Engineer: What surface of the target does this nanobody cover? Here are the sequences.

Target: MRWFDARERAAWEGFLTVSAKLNRRIEQQLKADAGLSHQQYEVLARLSGAPDGQLRMTDLADAALTSKSGLTYQVAQLEKAGYVTRKSCPSDDRGVVATLTPAGWAKVKATAPGHVRLVRDLFRDGLTEEQFHGLAEGIAALLARLSTE

Starting nanobody: DVQLVESGGGLVQPGGSLRLSCAASGFTDDVYAYGWFRQAPGKEREFIGAINMIFGDIYYAVSEKGRFTISRDNSKNTLYLQMNSLRPEDTAVYYCAALIEPRSITDPENYDYWGQGTLVTVSS

Co-folded model of the target and the binder:
Amino acid sequence: MRWFDARERAAWEGFLTVSAKLNRRIEQQLKADAGLSHQQYEVLARLSGAPDGQLRMTDLADAALTSKSGLTYQVAQLEKAGYVTRKSCPSDDRGVVATLTPAGWAKVKATAPGHVRLVRDLFRDGLTEEQFHGLAEGIAALLARLSTE
Amino acid sequence: DVQLVESGGGLVQPGGSLRLSCAASGFTDDVYAYGWFRQAPGKEREFIGAINMIFGDIYYAVSEKGRFTISRDNSKNTLYLQMNSLRPEDTAVYYCAALIEPRSITDPENYDYWGQGTLVTVSS
Repeated sequence: MRWFDARERAAWEGFLTVSAKLNRRIEQQLKADAGLSHQQYEVLARLSGAPDGQLRMTDLADAALTSKSGLTYQVAQLEKAGYVTRKSCPSDDRGVVATLTPAGWAKVKATAPGHVRLVRDLFRDGLTEEQFHGLAEGIAALLARLSTE
Repeated sequence: DVQLVESGGGLVQPGGSLRLSCAASGFTDDVYAYGWFRQAPGKEREFIGAINMIFGDIYYAVSEKGRFTISRDNSKNTLYLQMNSLRPEDTAVYYCAALIEPRSITDPENYDYWGQGTLVTVSS
């Protein structure tokens, strides 16, 4: 058994801490500016990028890397707020399709610029090009490893 | 200045393949989605597919399932359309387009910037 050395420990603990702090700042901004959780915004944003603003619930859960039950709760809240509708898929009577409403499109349009600015400020703008390049290469290597298992 | 420049069009035989490129430059705002469209003579612009720039998701028109592939080289800010199994019905001017604000990616009237297009002719 081999423990982390000091550099390895700093990188691991730093990665976990940065991830948590970024998510917390994003949640705070989205709640304050839009009244949305991070997961709720992600649902709206993914729908807005899909053809006609719609995806099957199973495809949406996969894209958002979340359980179907967790997604169902968030979509129900968005539906109650008037941003999303759900209905049975005409070509697959077991499938449920989530669709952005006109209000949902407007909500994404209003929310996206502030969200993108925050993410750039927190994640990109404080790093030199060399630092960002190294981070991006490290992340890509980790993603490739995790995707093969 | 915002520019979208398509290239790679030309004459190809039925069953052939062609790869189109779209070089994007001069954008001051983040792009929400890049799309590929085509316009055959006497027809409306037709949606082929798009990449959403927030999550990198790629969507295709149902009619083009399995024949066309969209990809992107982030380092060159270049969008590609790989077209396989080409048919005479694919003869058209092919355009890339950029959508700046969140709107439906399938409607050409939503796109803010357009390239000049590249002609693809599929003929024996």

Analyst: It covers two helical stretches, a loop and a bit of strand on a DNA-binding MarR family transcriptional regulator from Actinomycetes. All structures and binding effects here are computed predictions, not laboratory measurements. Numbering is sequential along each chain, with no antibody scheme.

Engineer: What is your verdict on R103Q in the binder's CDR3: a help, a hindrance, or neither?

Analyst: Neither, by prediction, so the start remains our reference, the best design so far. Arginine sits near the like charge of target K109, whereas glutamine only grazes target S48 and W105. Removing that apparent repulsion brings no evident gain.

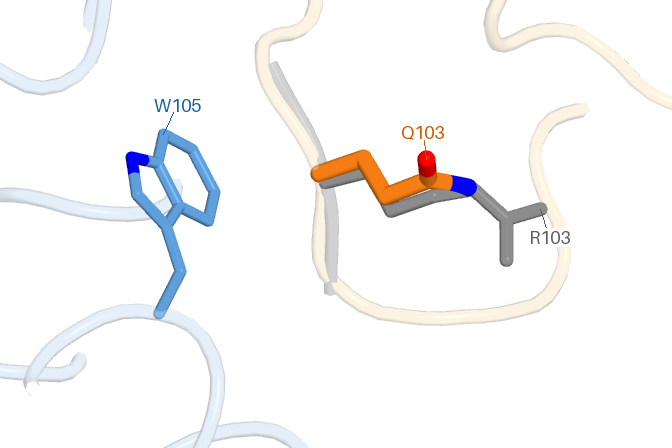
R103Q beside target W105, with the old side chain gray, the new one orange and the target blue. In every panel, a dashed line is a polar contact in that particular model; the text follows the consensus of the predictions, so the two can differ.

Engineer: Would Y59R in CDR2, with P102S in CDR3, disrupt binding?

Analyst: Yes, predicted binding is severely disrupted. In the reference, tyrosine lies against target G49, A50, P51 and L55, and proline against V108 and K109. The variant has no reliable placement. Losing nonpolar packing may be why, though neither change can be blamed alone.

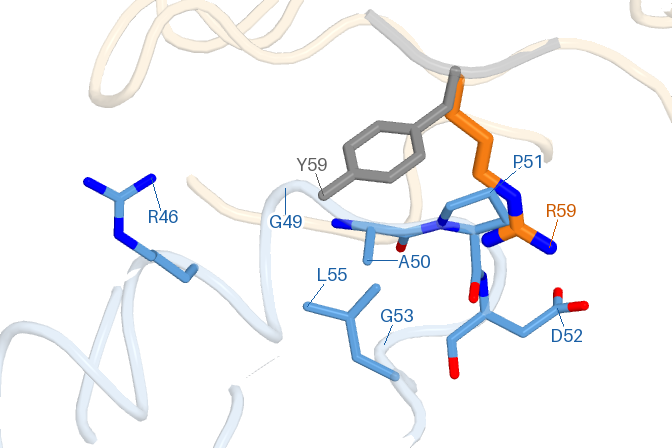
Y59R overlaid on the reference pose, near target R46, the G49 to G53 stretch and L55.

Engineer: If the S104D variant were made, would it lose grip?

Analyst: No, its modelled grip tightens, and it becomes the reference. This CDR3 serine rests on target W105. Aspartate keeps that contact, packs against target D52 and hydrogen bonds to its backbone, while binder Y32 gains a bond to the target's G49 backbone. These additions seem to outweigh bringing two negative charges together.

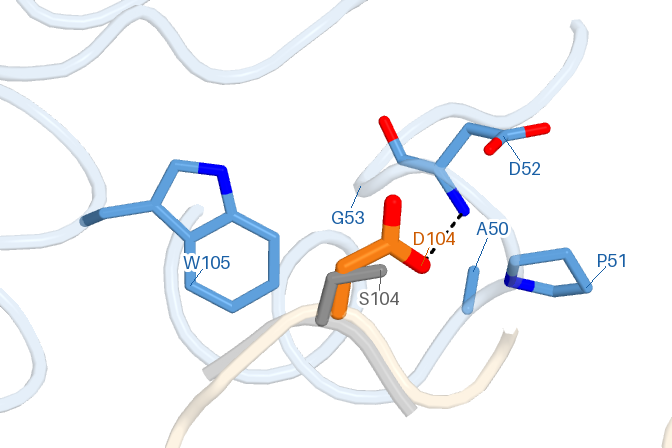
S104D with target A50 to G53 and W105.

Engineer: Do E101Y and P102L together make this a weaker binder?

Analyst: Yes, weaker in the prediction. Binder E101's salt bridge to target K109 disappears, and tyrosine finds no lasting partner. Leucine keeps proline's contact with target V108 but not K109, which also no longer neighbours binder R103. Letting go of that lysine plausibly costs the pair.

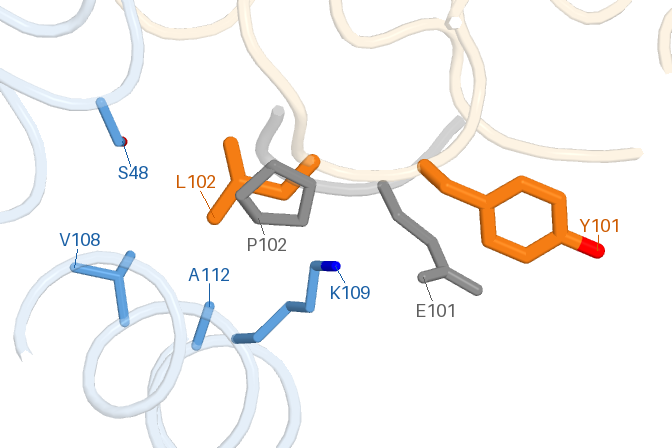
E101Y and P102L with target S48, V108, K109 and A112.

Engineer: Which direction does affinity move with D104H?

Analyst: Downward, as computed, so aspartate stays. Histidine still touches target D52 and W105 but lacks the backbone hydrogen bond. Serine lacks it too, suggesting that this bond is aspartate's advantage.

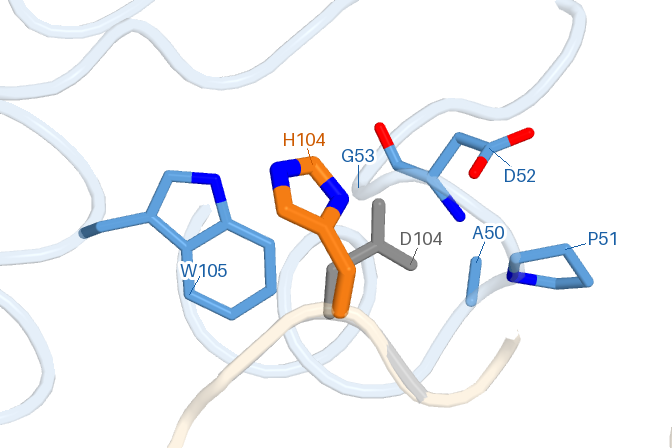
D104H with target A50 to G53 and W105.

Engineer: What would you expect P102I to do to binding, if anything?

Analyst: I would expect it to strengthen binding, and it joins the reference. Isoleucine preserves proline's packing against target V108 and K109 and also reaches W105. Its branched hydrocarbon probably fills this helical surface more fully.

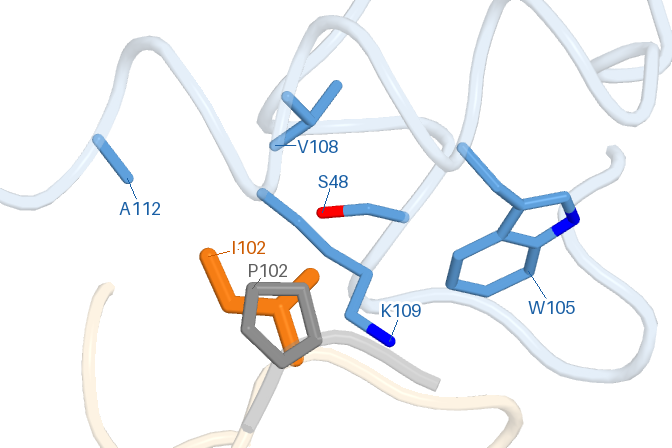
P102I with target W105, V108, K109 and A112.

Engineer: Is F55P in CDR2 a help, a hindrance, or neither?

Analyst: A major predicted hindrance. Phenylalanine covers target A45 and R46, and with proline the binder cannot be placed confidently. Proline removes the aromatic ring and restricts the backbone, and either could matter.

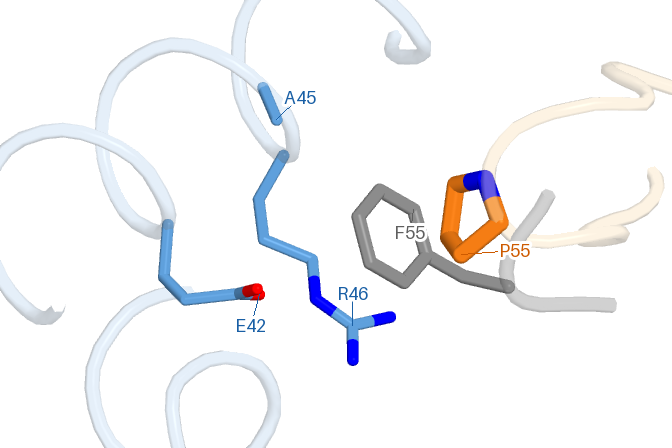
F55P with target E42, A45 and R46.

Engineer: Would D57E in CDR2 plus I105L in CDR3 disrupt binding?

Analyst: Yes, modelled binding suffers. Glutamate retains the salt bridge to target R46, but leucine touches only target P51 where isoleucine also meets A50, and binder Y59 loses target L55. Thinner packing may be responsible, although this trial cannot separate the changes.

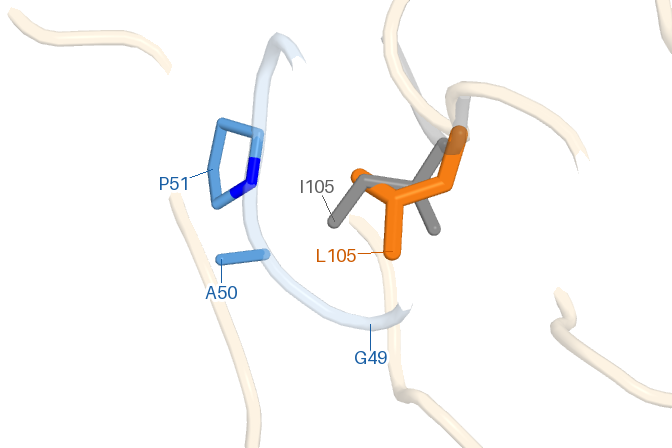
I105L with target G49, A50 and P51.

Engineer: Would the binder lose grip with N52D in its CDR2?

Analyst: Yes, its predicted grip loosens sharply. Asparagine just brushes target G49, yet the aspartate variant has no dependable bound arrangement. So light a contact does not explain so large a loss.

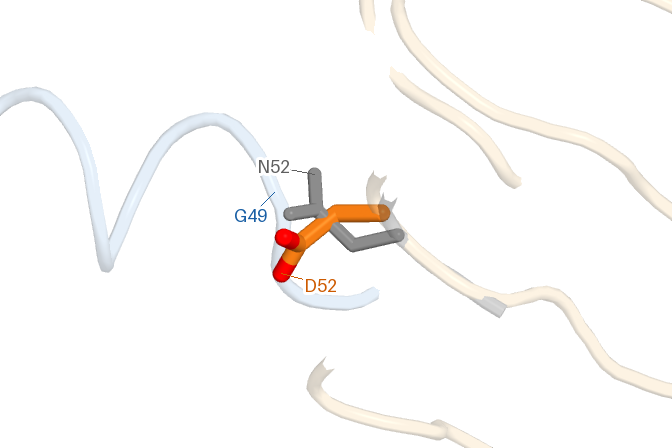
Binder N52D with target G49.

Engineer: Does F55V make it a weaker binder?

Analyst: Yes, it is computed to be weaker. Valine still meets target A45 and R46, and binder I54 gains target A45, A112 and V116. However, binder D104 loses target W105, and binder T106 loses its hydrogen bond to target D52. The smaller side chain may let the nanobody shift at CDR3's expense.

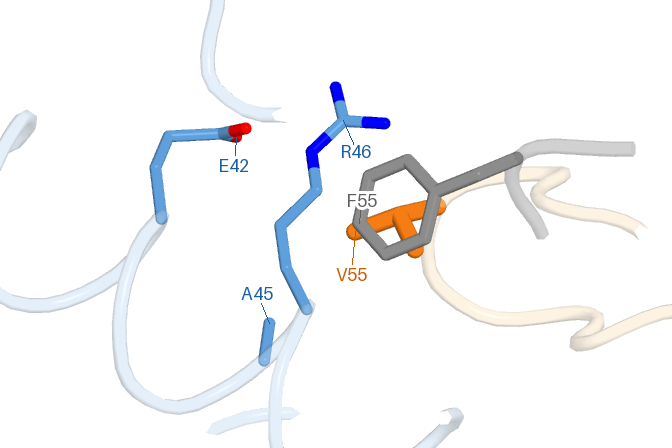
F55V with target E42, A45 and R46.

Engineer: Which way does affinity move with I102Y and R103V?

Analyst: Steeply downward, by prediction. Tyrosine keeps target V108 but trades W105 and K109 for A112. Valine removes arginine's charge near target K109 and only skims S48 and W105. A poorly fitting ring is a possible cause, but the changes come together.

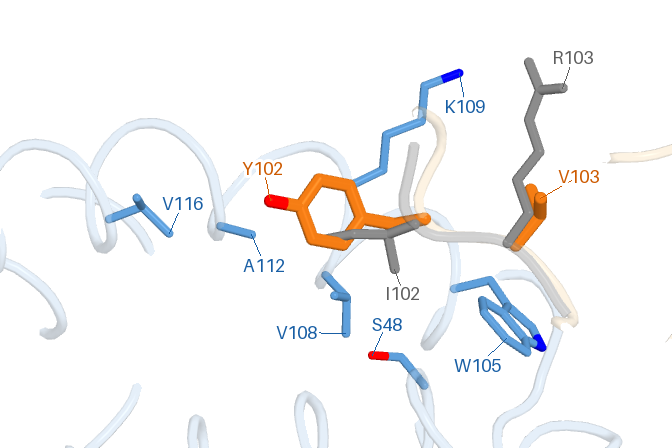
I102Y and R103V with target S48, W105, V108, K109 and A112.

Engineer: What would you expect from I102F alone?

Analyst: Weaker binding is expected. Phenylalanine contacts target S48, V108 and A112, giving up W105 and K109, and binder Y32 loses its hydrogen bonds to target S48 and G49. The ring apparently sits differently from isoleucine and disturbs CDR1.

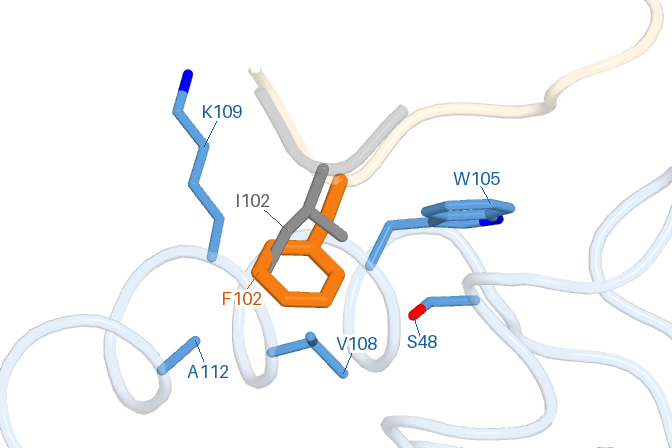
I102F with target S48, W105, V108, K109 and A112.

Engineer: What is your verdict on D104I with I105Y?

Analyst: A large hindrance in the model, leaving no trustworthy pose. In the reference, aspartate bonds to the target's D52 backbone and isoleucine rests on target A50 and P51. The pair removes a hydrogen-bonding side chain and adds bulk next door, and either might spoil the fit.

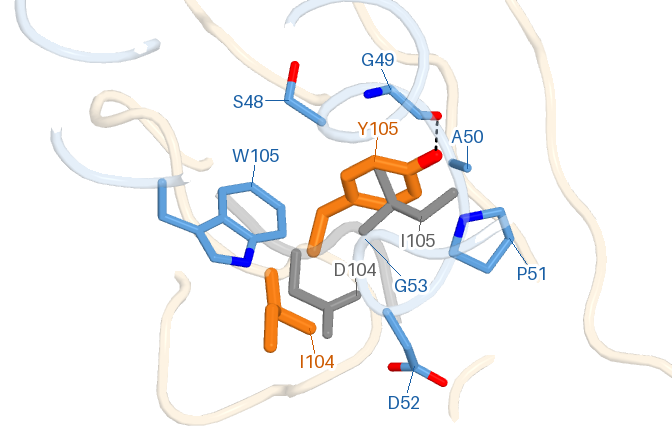
Binder D104I and I105Y with target S48 to G53 and W105.

Engineer: Would R103N disrupt binding?

Analyst: No, predicted binding looks undisturbed, and the reference keeps arginine. Asparagine drops the positive charge and lightly touches target S48, W105 and K109. As with glutamine, this suggests the position contributes little.

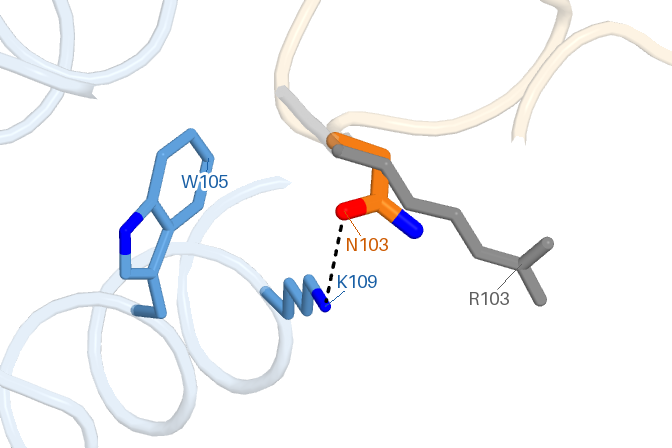
R103N with target W105 and K109.

Engineer: With Y32F in CDR1 and T106S in CDR3, would it lose grip?

Analyst: No, its computed grip tightens, and both enter the reference. Phenylalanine replaces tyrosine's hydrogen bonds to target S48 and G49 with packing. Serine keeps threonine's contact with target P51 and bond to D52, while the binder's framework F47 now reaches that proline. The binder may seat more snugly, but neither change earns the credit alone.

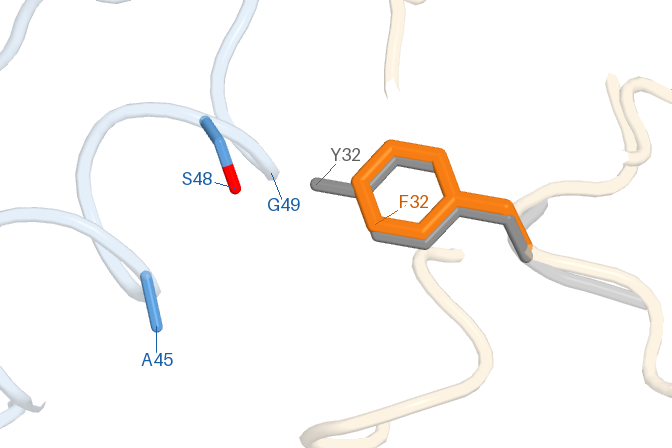
Y32F with target A45, S48 and G49.

Engineer: Does I105M make this a weaker binder?

Analyst: No, modelled binding is about the same, so isoleucine stays. Methionine adds target G49 to the existing A50 and P51 contacts, but binder F32 loses that glycine. The two effects may cancel.

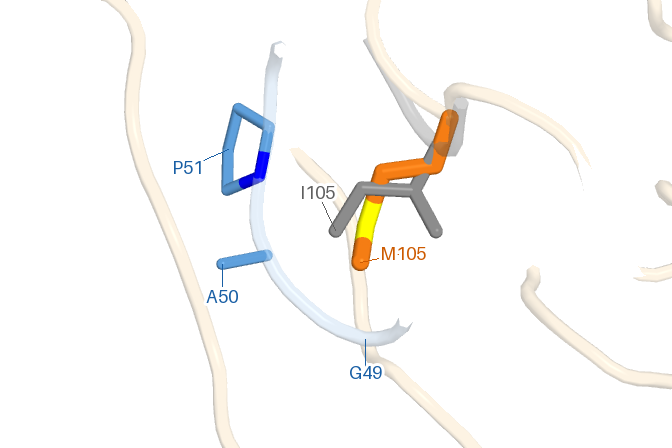
I105M with target G49, A50 and P51.

Engineer: Where does affinity move with F32W?

Analyst: Predicted affinity stays roughly put, and phenylalanine is retained. Both rings lie against target S48 and G49, while binder N52 loses its G49 contact in the variant. The larger ring finds no additional partner.

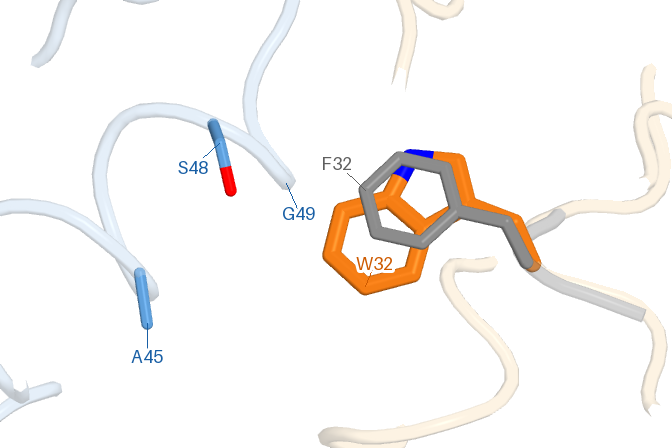
F32W with target A45, S48 and G49.

Engineer: What would you expect I102E to do?

Analyst: Weaken binding greatly, according to the prediction. Of isoleucine's target partners W105, V108 and K109, glutamate keeps only V108, forming no salt bridge with the lysine. This spot seems to favor hydrocarbon despite the nearby positive charge.

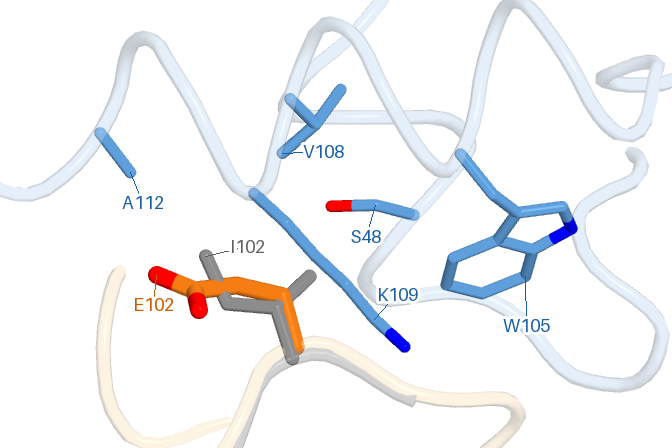
I102E with target W105, V108, K109 and A112.

Engineer: Which design ranks highest overall?

Analyst: The one carrying Y32F, P102I, S104D and T106S. It is predicted to bind far better than the start, with a confidently modelled interface.

Its sequence: DVQLVESGGGLVQPGGSLRLSCAASGFTDDVFAYGWFRQAPGKEREFIGAINMIFGDIYYAVSEKGRFTISRDNSKNTLYLQMNSLRPEDTAVYYCAALIEIRDISDPENYDYWGQGTLVTVSS

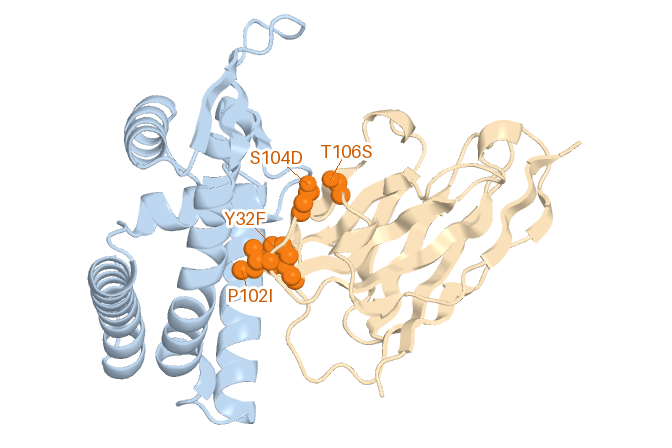
The whole final complex, with the target pale blue, the binder pale orange and side chains differing from the start as orange spheres.

Engineer: So what does this target want from a binder?

Analyst: The predictions favor isoleucine at binder position 102, against target W105, V108 and K109, and aspartate at 104, bonding to the target's D52 backbone. They favor phenylalanine at 55 over target A45 and R46, and phenylalanine or tryptophan at 32 alongside serine at 106. Binder Y59 and I105 cover the target loop, while binder D57 and E101 pair with target R46 and K109, though evidence for keeping those four comes only from paired changes. Position 103 tolerates neutral amides, and 105 accepts methionine.

On the binder, the predictions argue against glutamate or an aromatic ring at 102, proline or valine at 55, histidine at 104, and aspartate in place of N52.